The target is a GIY-YIG domain-containing protein from Vibrionaceae, possibly a single domain of it: MNKSELLSQFKAALLDRKNRVNFDDRLNHAPNEAGIYGVFSEDRLVYVGESGCVRKRMRDIGSTYNHTLRRTIGTEMFESLPDYQPASSKKKFPEKMENLLNEHFSNLEVSFVSIDFGRTETEEYLVENLEPRYNKKKRENSHNKLFKRDSQRVAFSLCVGFSV

The starting binder is a 120-residue nanobody (VHH): EVQLLESGGGEVQPGGSLRLSCAASGFPIQPHPMSWYRQAPGKQREWVSVIDLIDTANYAESVKGRFTISRDNAKNTLYLQMSSLRAEDTAVYYCAKLKYVLFEPVVAYWGQGTLVTVKP

Computed backbone of the complex, before any changes:
Amino acid sequence: MNKSELLSQFKAALLDRKNRVNFDDRLNHAPNEAGIYGVFSEDRLVYVGESGCVRKRMRDIGSTYNHTLRRTIGTEMFESLPDYQPASSKKKFPEKMENLLNEHFSNLEVSFVSIDFGRTETEEYLVENLEPRYNKKKRENSHNKLFKRDSQRVAFSLCVGFSV
Amino acid sequence: EVQLLESGGGEVQPGGSLRLSCAASGFPIQPHPMSWYRQAPGKQREWVSVIDLIDTANYAESVKGRFTISRDNAKNTLYLQMSSLRAEDTAVYYCAKLKYVLFEPVVAYWGQGTLVTVKP
Repeated sequence: MNKSELLSQFKAALLDRKNRVNFDDRLNHAPNEAGIYGVFSEDRLVYVGESGCVRKRMRDIGSTYNHTLRRTIGTEMFESLPDYQPASSKKKFPEKMENLLNEHFSNLEVSFVSIDFGRTETEEYLVENLEPRYNKKKRENSHNKLFKRDSQRVAFSLCVGFSV
Repeated sequence: EVQLLESGGGEVQPGGSLRLSCAASGFPIQPHPMSWYRQAPGKQREWVSVIDLIDTANYAESVKGRFTISRDNAKNTLYLQMSSLRAEDTAVYYCAKLKYVLFEPVVAYWGQGTLVTVKP
């Protein structure tokens, strides 16, 4: 199977309803491995991420301190409210807003695909192909830099296939 | 934490059938790619079958048409239905959990194996 076909399979697996679990069950299903994850709201993919440890990332995504997706969603939901205070890695939203955010996340679903090396390239492909709401806009022609940083083994797969 | 436990091996006559099971724990079996391998006495471990992340099954030529891989996500269990068994199918059968590295599947975890003996 070639790389393009496998990327299509990663996409299909991430999007498949059979592979989705409710956000509140995420830690029971998140692999303790490197990979990608998708976040779904109202049956639509709204975010794609990658991690060296998906289970740890799923723990972090539940905390306003620890994951920018949660802060981004909260900012979108609350910034027009009169008692809004912005959040950061050191400051949560007001308690009532944090409770509303917890309720919102309980209605989300997640899915996972285990990918060791090549996961950053896979994430970039999916963000470009699917344009999820909360992923940052694509940068002009930066894919080569990102691939080199995360996948410093690009030429490795061609060179290591012999018995050394 | 990841554990794969095979069962269902045993002795069978040529032309007989067996179903192997692999109970998985520590991870949900769907959609992880899962595979069966086997090792005959004195030989290298060889690939038998795989079910990929979109539930497409593939088989080694030597078992195609006789073996069927499947999984039951509710029971977190992988299966290998073997029929029309032959003496050359005698081997220890291993369940394997795969992962993708640089867009290639590799074995991440092995089971302990279950012995299948087809009497000559």

Residues are numbered sequentially along each chain, not by an antibody scheme. All structures and outcomes here are computed predictions, untested by experiment.

The site combines the target's N-terminal helix, from Lys3 to Ala13, with the loop around Asp116 and Phe117. The binder's CDR3 spans both, placing Tyr100 and Phe103 against the helix while its backbone hydrogen-bonds to the loop. CDR2 meets the same helix and target Lys18, and CDR1 touches target Asn19 and His29. Binder Lys97 and Lys99 form salt bridges with target Glu33 and Asp116, respectively.

Each design is built on the running best, which at first is the starting binder.

## Design 1: L102S

Leu102, in CDR3, rests against target Phe117 and shares a backbone hydrogen bond with it. If L102S goes ahead, the variant is predicted to roughly match the running best, so the edit is not kept.

Serine gives up the packing but retains the hydrogen bond. This suggests that the backbone matters more here than the hydrophobic side chain.

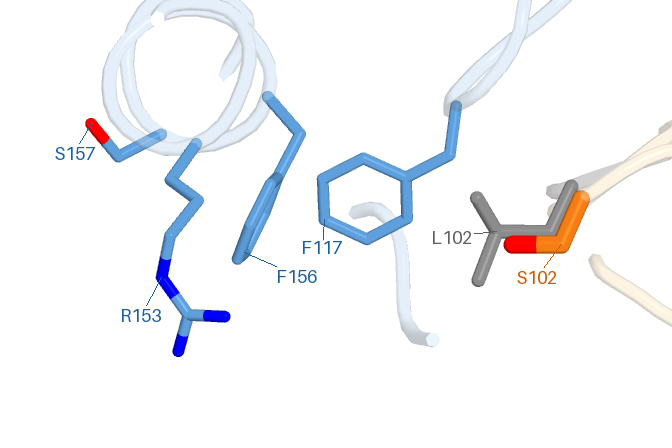
L102S near target Phe117, Arg153, Phe156 and Ser157, with the old side chain in gray, the new one in orange and target residues in blue. The close-ups each come from a single predicted structure, whose polar contacts are dashed; some don't hold up in repeat predictions, and the text doesn't count them.

## Design 2: L53Q

Leu53, in CDR2, lies against target Gln9, Phe10 and Ala13. The L53Q variant is predicted to lose affinity, and leucine stays.

No reliable bound structure emerges. A plausible reason is that glutamine's amide must shed water to sit on a largely nonpolar patch that offers little in return.

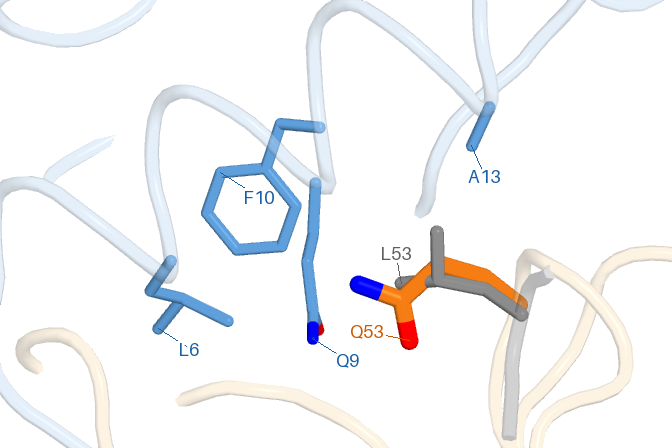
L53Q beside target Leu6, Gln9, Phe10 and Ala13.

## Design 3: P28R and F103Y

Pro28, in CDR1, touches target His29. Phe103, in CDR3, fills a pocket lined by target Lys3, Leu6, Leu7, Phe10, Gly118 and Glu121. In predicted binding, P28R with F103Y against the running best is about a tie, and neither edit is kept.

Arg28 still meets His29, while Tyr103 holds the N-terminal helix but lets go of Gly118 and Glu121. Both edits may be neutral, or their effects may cancel.

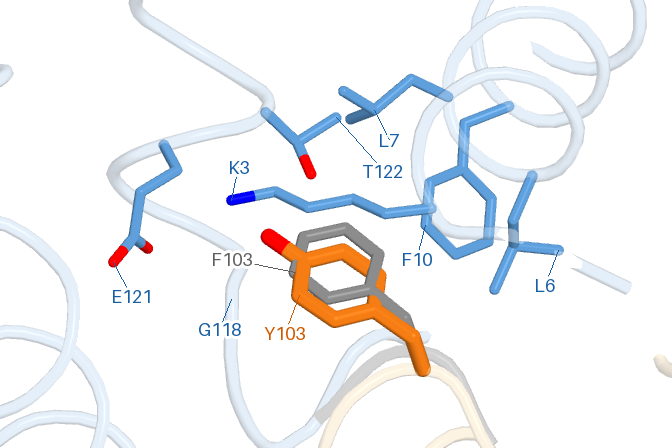
F103Y among target Lys3, Leu6, Leu7, Phe10, Gly118 and Glu121.

## Design 4: F103I

This edit replaces the binder's ring in that pocket with a smaller, branched side chain. The F103I variant is expected to bind far more weakly than the running best and is dropped.

The binder cannot be placed with confidence. Since isoleucine is also hydrophobic, the pocket probably needs the reach and flat face of a ring as well.

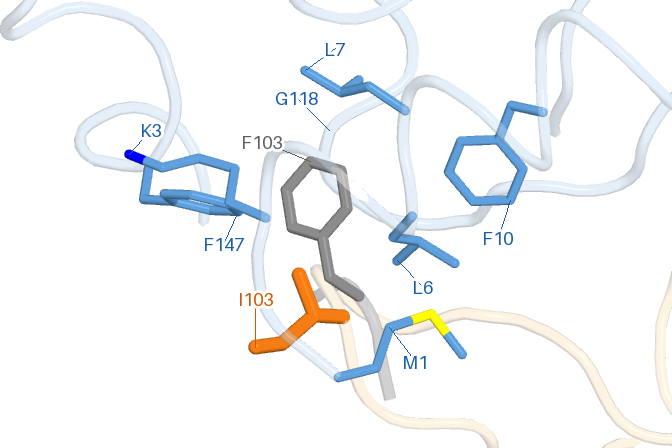
F103I with target Lys3, Leu6, Leu7, Phe10 and Gly118.

## Design 5: I54L and F103Q

Ile54, in CDR2, leans on target Gln9, and Phe103 occupies the pocket. With I54L and F103Q on the binder, modelled affinity falls sharply relative to the running best. Both edits are discarded.

The new contacts are uncertain. A polar glutamine would suit the pocket's nonpolar wall poorly, but the altered branching at position 54 could also contribute.

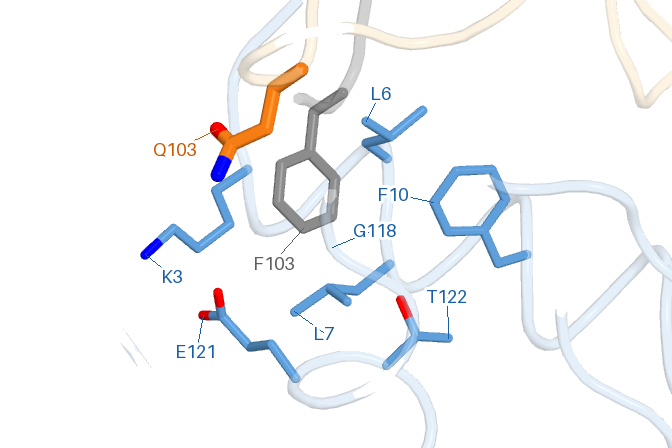
F103Q among target Leu6, Leu7, Phe10 and Glu121.

## Design 6: D55W and F103R

Asp55, in CDR2, forms a salt bridge with target Lys18, while Phe103 sits against the target's Leu6, Leu7 and Phe10. If D55W and F103R go ahead, the running best is predicted to remain the better binder by far, so neither is adopted.

There is no dependable model of the complex. Tryptophan cannot preserve the salt bridge, and arginine brings charge to a mostly hydrophobic pocket. Either could account for the loss.

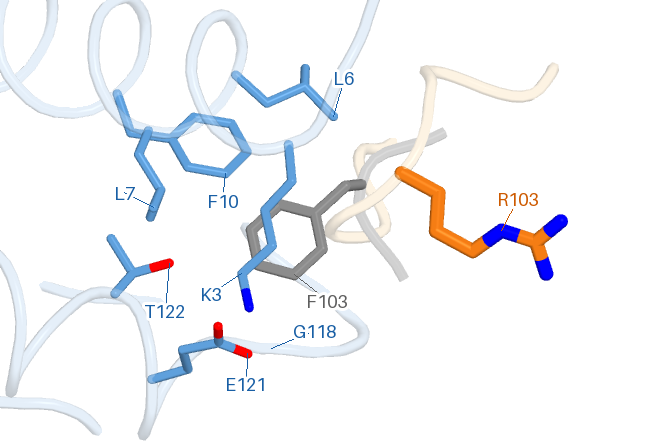
F103R among target Lys3, Leu7, Phe10 and Glu121.

## Design 7: G26E and I54F

Gly26, in CDR1, only grazes target Arg55, and Ile54 contacts target Gln9. The variant with G26E and I54F loses a great deal of predicted affinity and is set aside.

Its position on the target is unresolved. Phenylalanine may be too bulky beside the helix, or replacing a flexible glycine may strain CDR1; the pair cannot separate these explanations.

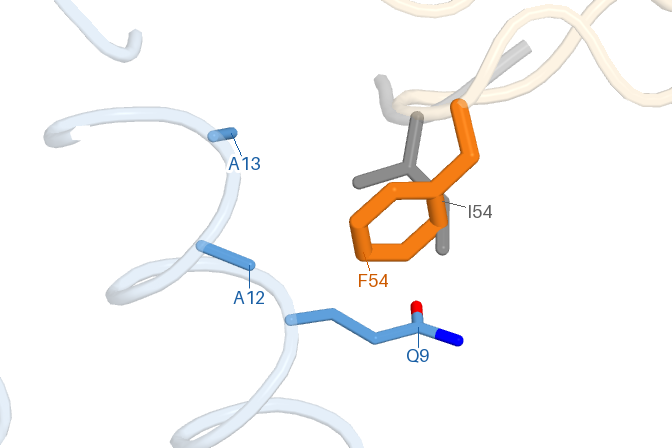
I54F beside target Gln9, Ala12 and Ala13.

## Design 8: V101A and L102N

Val101 and Leu102, in CDR3, both rest on target Phe117. Comparing V101A plus L102N with the running best, the advantage in predicted binding goes to the variant. Both edits are carried forward.

Ala101 just brushes target Asp116 and Phe117, while Asn102 retains both the packing and the backbone hydrogen bond with Phe117. These contacts do not explain the gain, and neither edit can be credited alone.

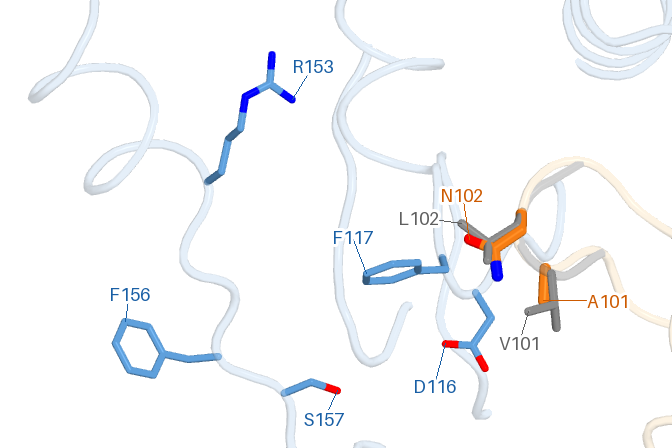
V101A and L102N near target Asp116, Phe117, Arg153 and Phe156.

## Design 9: I54D

Here binder Ile54, which lies against target Gln9, is the only residue changed. The I54D variant is expected to show much weaker binding than the running best, so isoleucine remains.

Asp54 hydrogen-bonds to Gln9, but neighboring binder Leu53 loses its contact with target Ala13. The new bond probably cannot repay the lost packing and the cost of partly burying a charge.

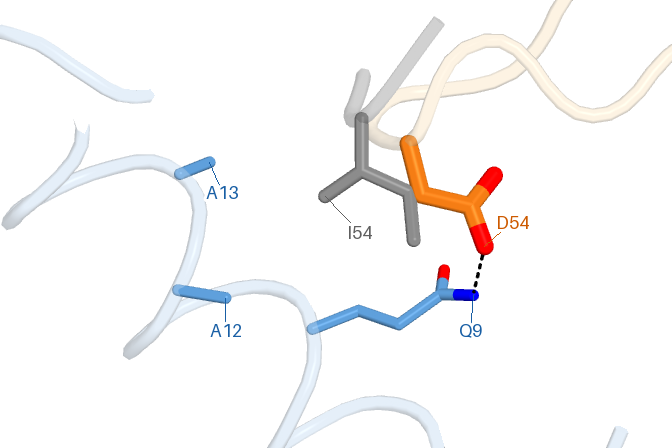
I54D beside target Gln9, Ala12 and Ala13.

## Design 10: F103Y

Binder Phe103 still reaches from the target's N-terminal helix to Gly118 and Glu121. With F103Y as the sole edit, computed affinity decreases relative to the running best, and phenylalanine stays.

Tyr103 keeps most of the packing and hydrogen-bonds to Glu121 and the backbone of Gly118, so the contacts alone do not explain the loss. Removing water from the hydroxyl may cost more than these bonds return. The tie in design 3 could reflect P28R or the different residues then at positions 101 and 102.

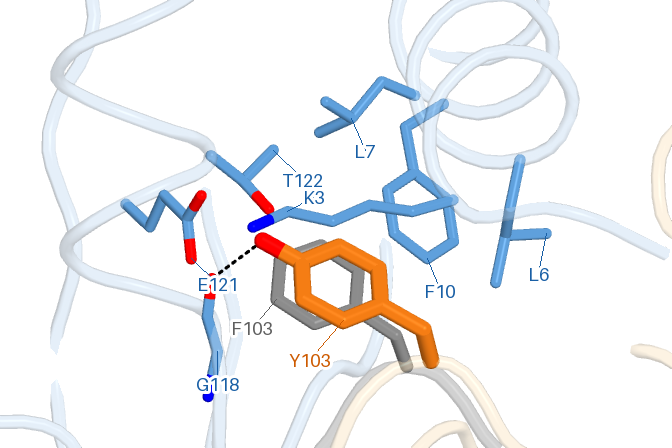
F103Y among target Leu6, Phe10, Gly118 and Glu121, with the old binder laid onto the new pose.

## Design 11: A108S

Ala108, late in CDR3, makes only glancing contact with target Glu33. If A108S goes ahead, the running best is predicted to be outperformed, and the edit is kept.

Ser108 hydrogen-bonds to Glu33. Binder Lys99 also gains contact with target Ser114, and binder Tyr100 with target Ile115. A small hydroxyl next to a carboxylate likely helps seat the loop, without sacrificing any substantial packing.

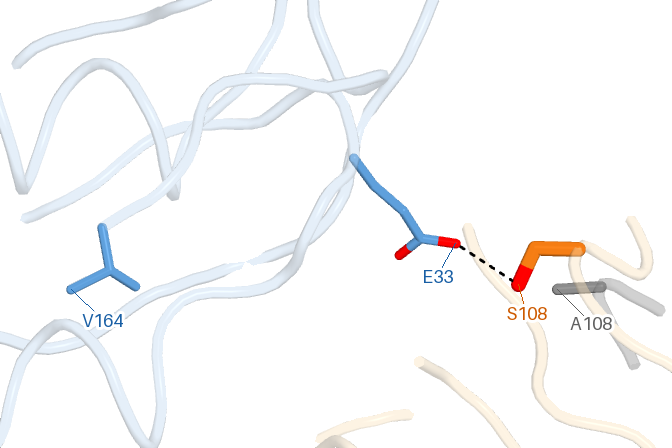
A108S near target Glu33 and Val164.

## Design 12: H32T

His32, in CDR1, sits against the target's Pro31. The H32T variant is predicted to lose affinity, so histidine is retained.

Thr32 finds no lasting contact. Binder Lys99 and Tyr100 lose their newly gained packing, and Tyr100 also loses a backbone hydrogen bond with target Ser114. The histidine ring may act as a support that keeps CDR3 aligned with the target's strand.

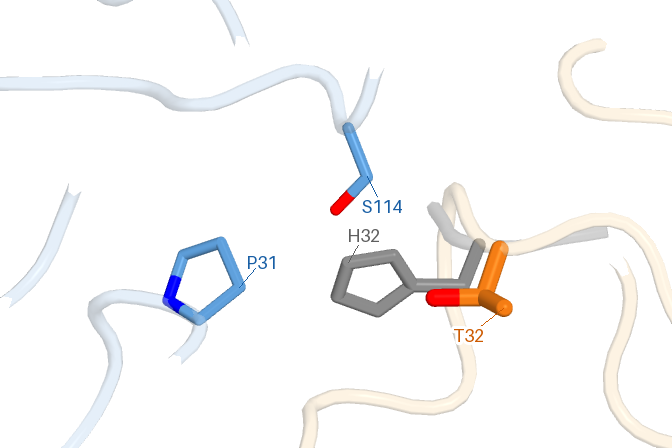
H32T near target Pro31 and Ser114.

## Design 13: L53I

In the running best, binder Leu53 touches target Phe10, Ala13 and Val113. Between L53I and the running best, predicted binding favors the variant, which takes its place.

Ile53 keeps Ala13 and Val113 and trades Phe10 for Gln9. Taken with L53Q, this suggests that the position needs a nonpolar side chain, and that branching nearer the backbone fits better.

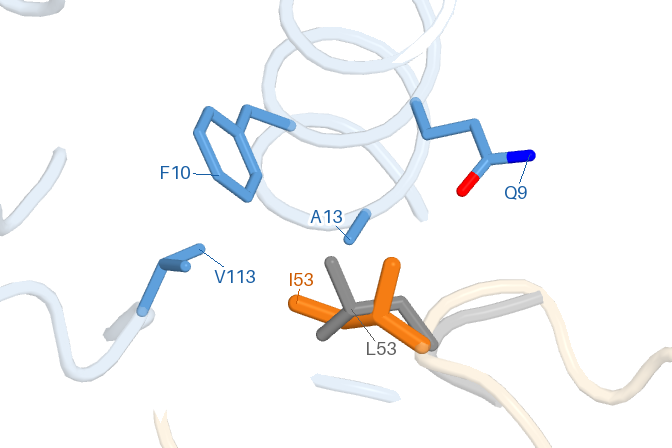
L53I among target Gln9, Phe10, Ala13 and Val113.

## Design 14: A101S and F103W

Binder Ala101 lightly touches target Asp116 and Phe117, and Phe103 fills the pocket. The variant with A101S and F103W is expected to bind more strongly than the running best. Both edits are carried forward.

Ser101 hydrogen-bonds to the backbone of Phe117, and Trp103 meets the same residues as phenylalanine did, although binder Tyr100 loses contact with target Ile115. The gain may come from the new bond, a more completely filled pocket, or both.

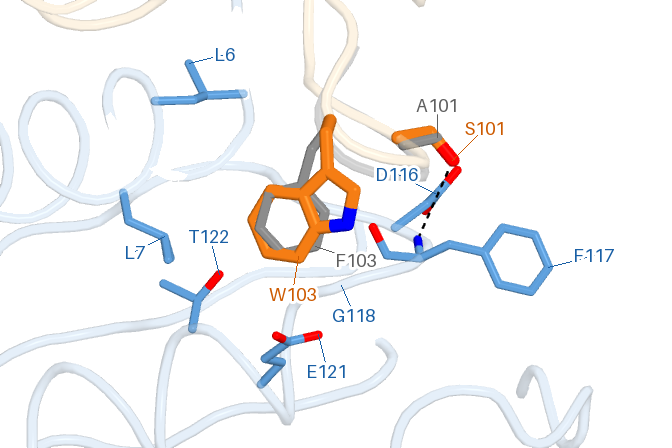
A101S and F103W with target Leu6, Leu7, Asp116, Phe117 and Glu121.

## Design 15: W103G

Binder Trp103 contacts target Lys3, Leu6, Leu7, Phe10, Gly118 and Glu121. With W103G on the binder, predicted affinity drops far below that of the running best, and tryptophan stays.

No convincing bound arrangement remains. Glycine presumably leaves the pocket empty and makes CDR3 more flexible, which fits a role for this position as an anchor.

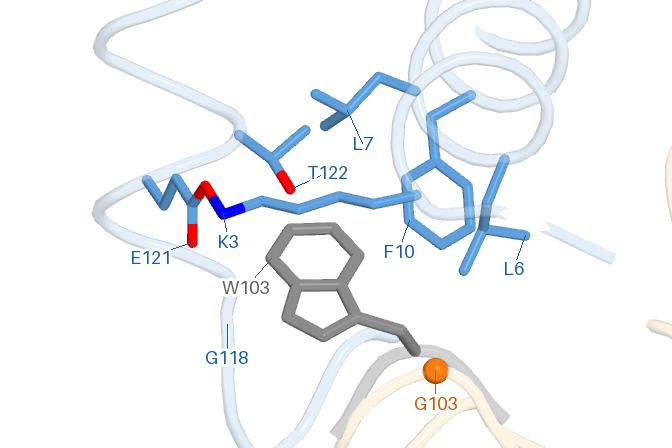
W103G among target Lys3, Leu6, Leu7, Phe10, Gly118 and Glu121.

## Design 16: G26D

Binder Gly26 lies at the rim of the site, scarcely reaching target Arg55. If G26D goes ahead, modelled binding stays about level with the running best, so the edit is not kept.

Asp26 likewise only skims Arg55 and forms no salt bridge. Opposite charges probably add little when they are loosely paired in water.

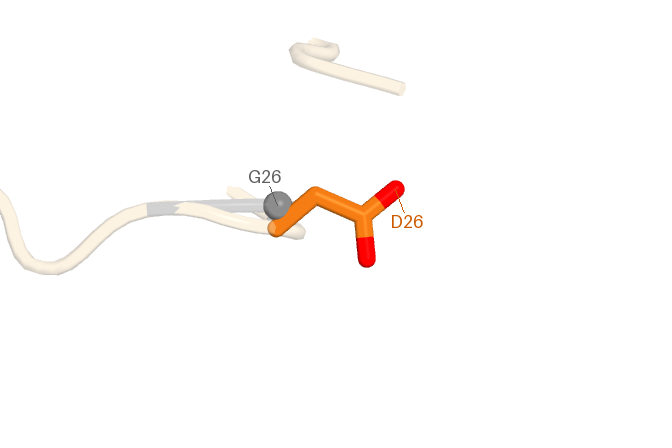
G26D, with no target residue close enough to be drawn.

## The overall best

The best binder is design 14, which carries L53I, V101S, L102N, F103W and A108S and is predicted to bind far better than the start.

Its sequence is: EVQLLESGGGEVQPGGSLRLSCAASGFPIQPHPMSWYRQAPGKQREWVSVIDIIDTANYAESVKGRFTISRDNAKNTLYLQMSSLRAEDTAVYYCAKLKYSNWEPVVSYWGQGTLVTVKP

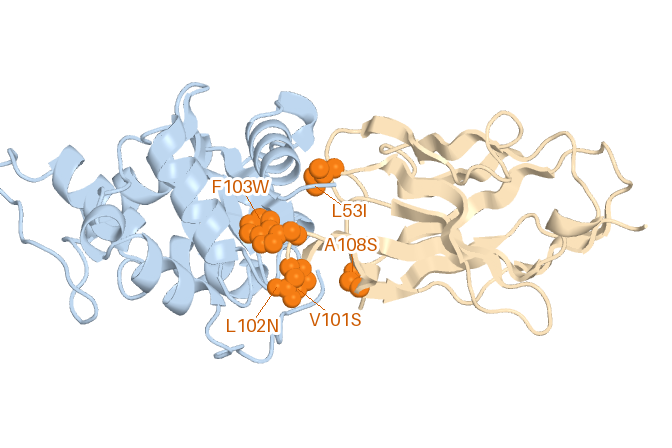
The whole final complex, with the target in pale blue, the binder in pale orange and side chains that differ from the start as orange spheres.

## What this target wants

The predictions favor a large aromatic side chain at binder position 103, against target Leu6, Leu7 and Phe10. Phenylalanine serves, and tryptophan paired with Ser101 does better. Nearby, binder Tyr100 covers target Leu6 and Phe10, while the CDR3 backbone bonds to target Ser114, Asp116 and Phe117. Positions 101 and 102 can be small and polar.

Around this core, the favored binder has isoleucines at 53 and 54 along the helix, His32 against target Pro31, and Ser108 bonded to target Glu33. It also retains the salt bridges from its Asp55, Lys97 and Lys99 to target Lys18, Glu33 and Asp116, though no design tests them in isolation.

The predictions argue against removing the ring at 103 or adding a hydroxyl to it, putting polar or charged residues at 53 and 54, and shortening His32. An acid at position 26 shows no benefit. New hydrogen bonds appear most useful where they leave the existing packing intact.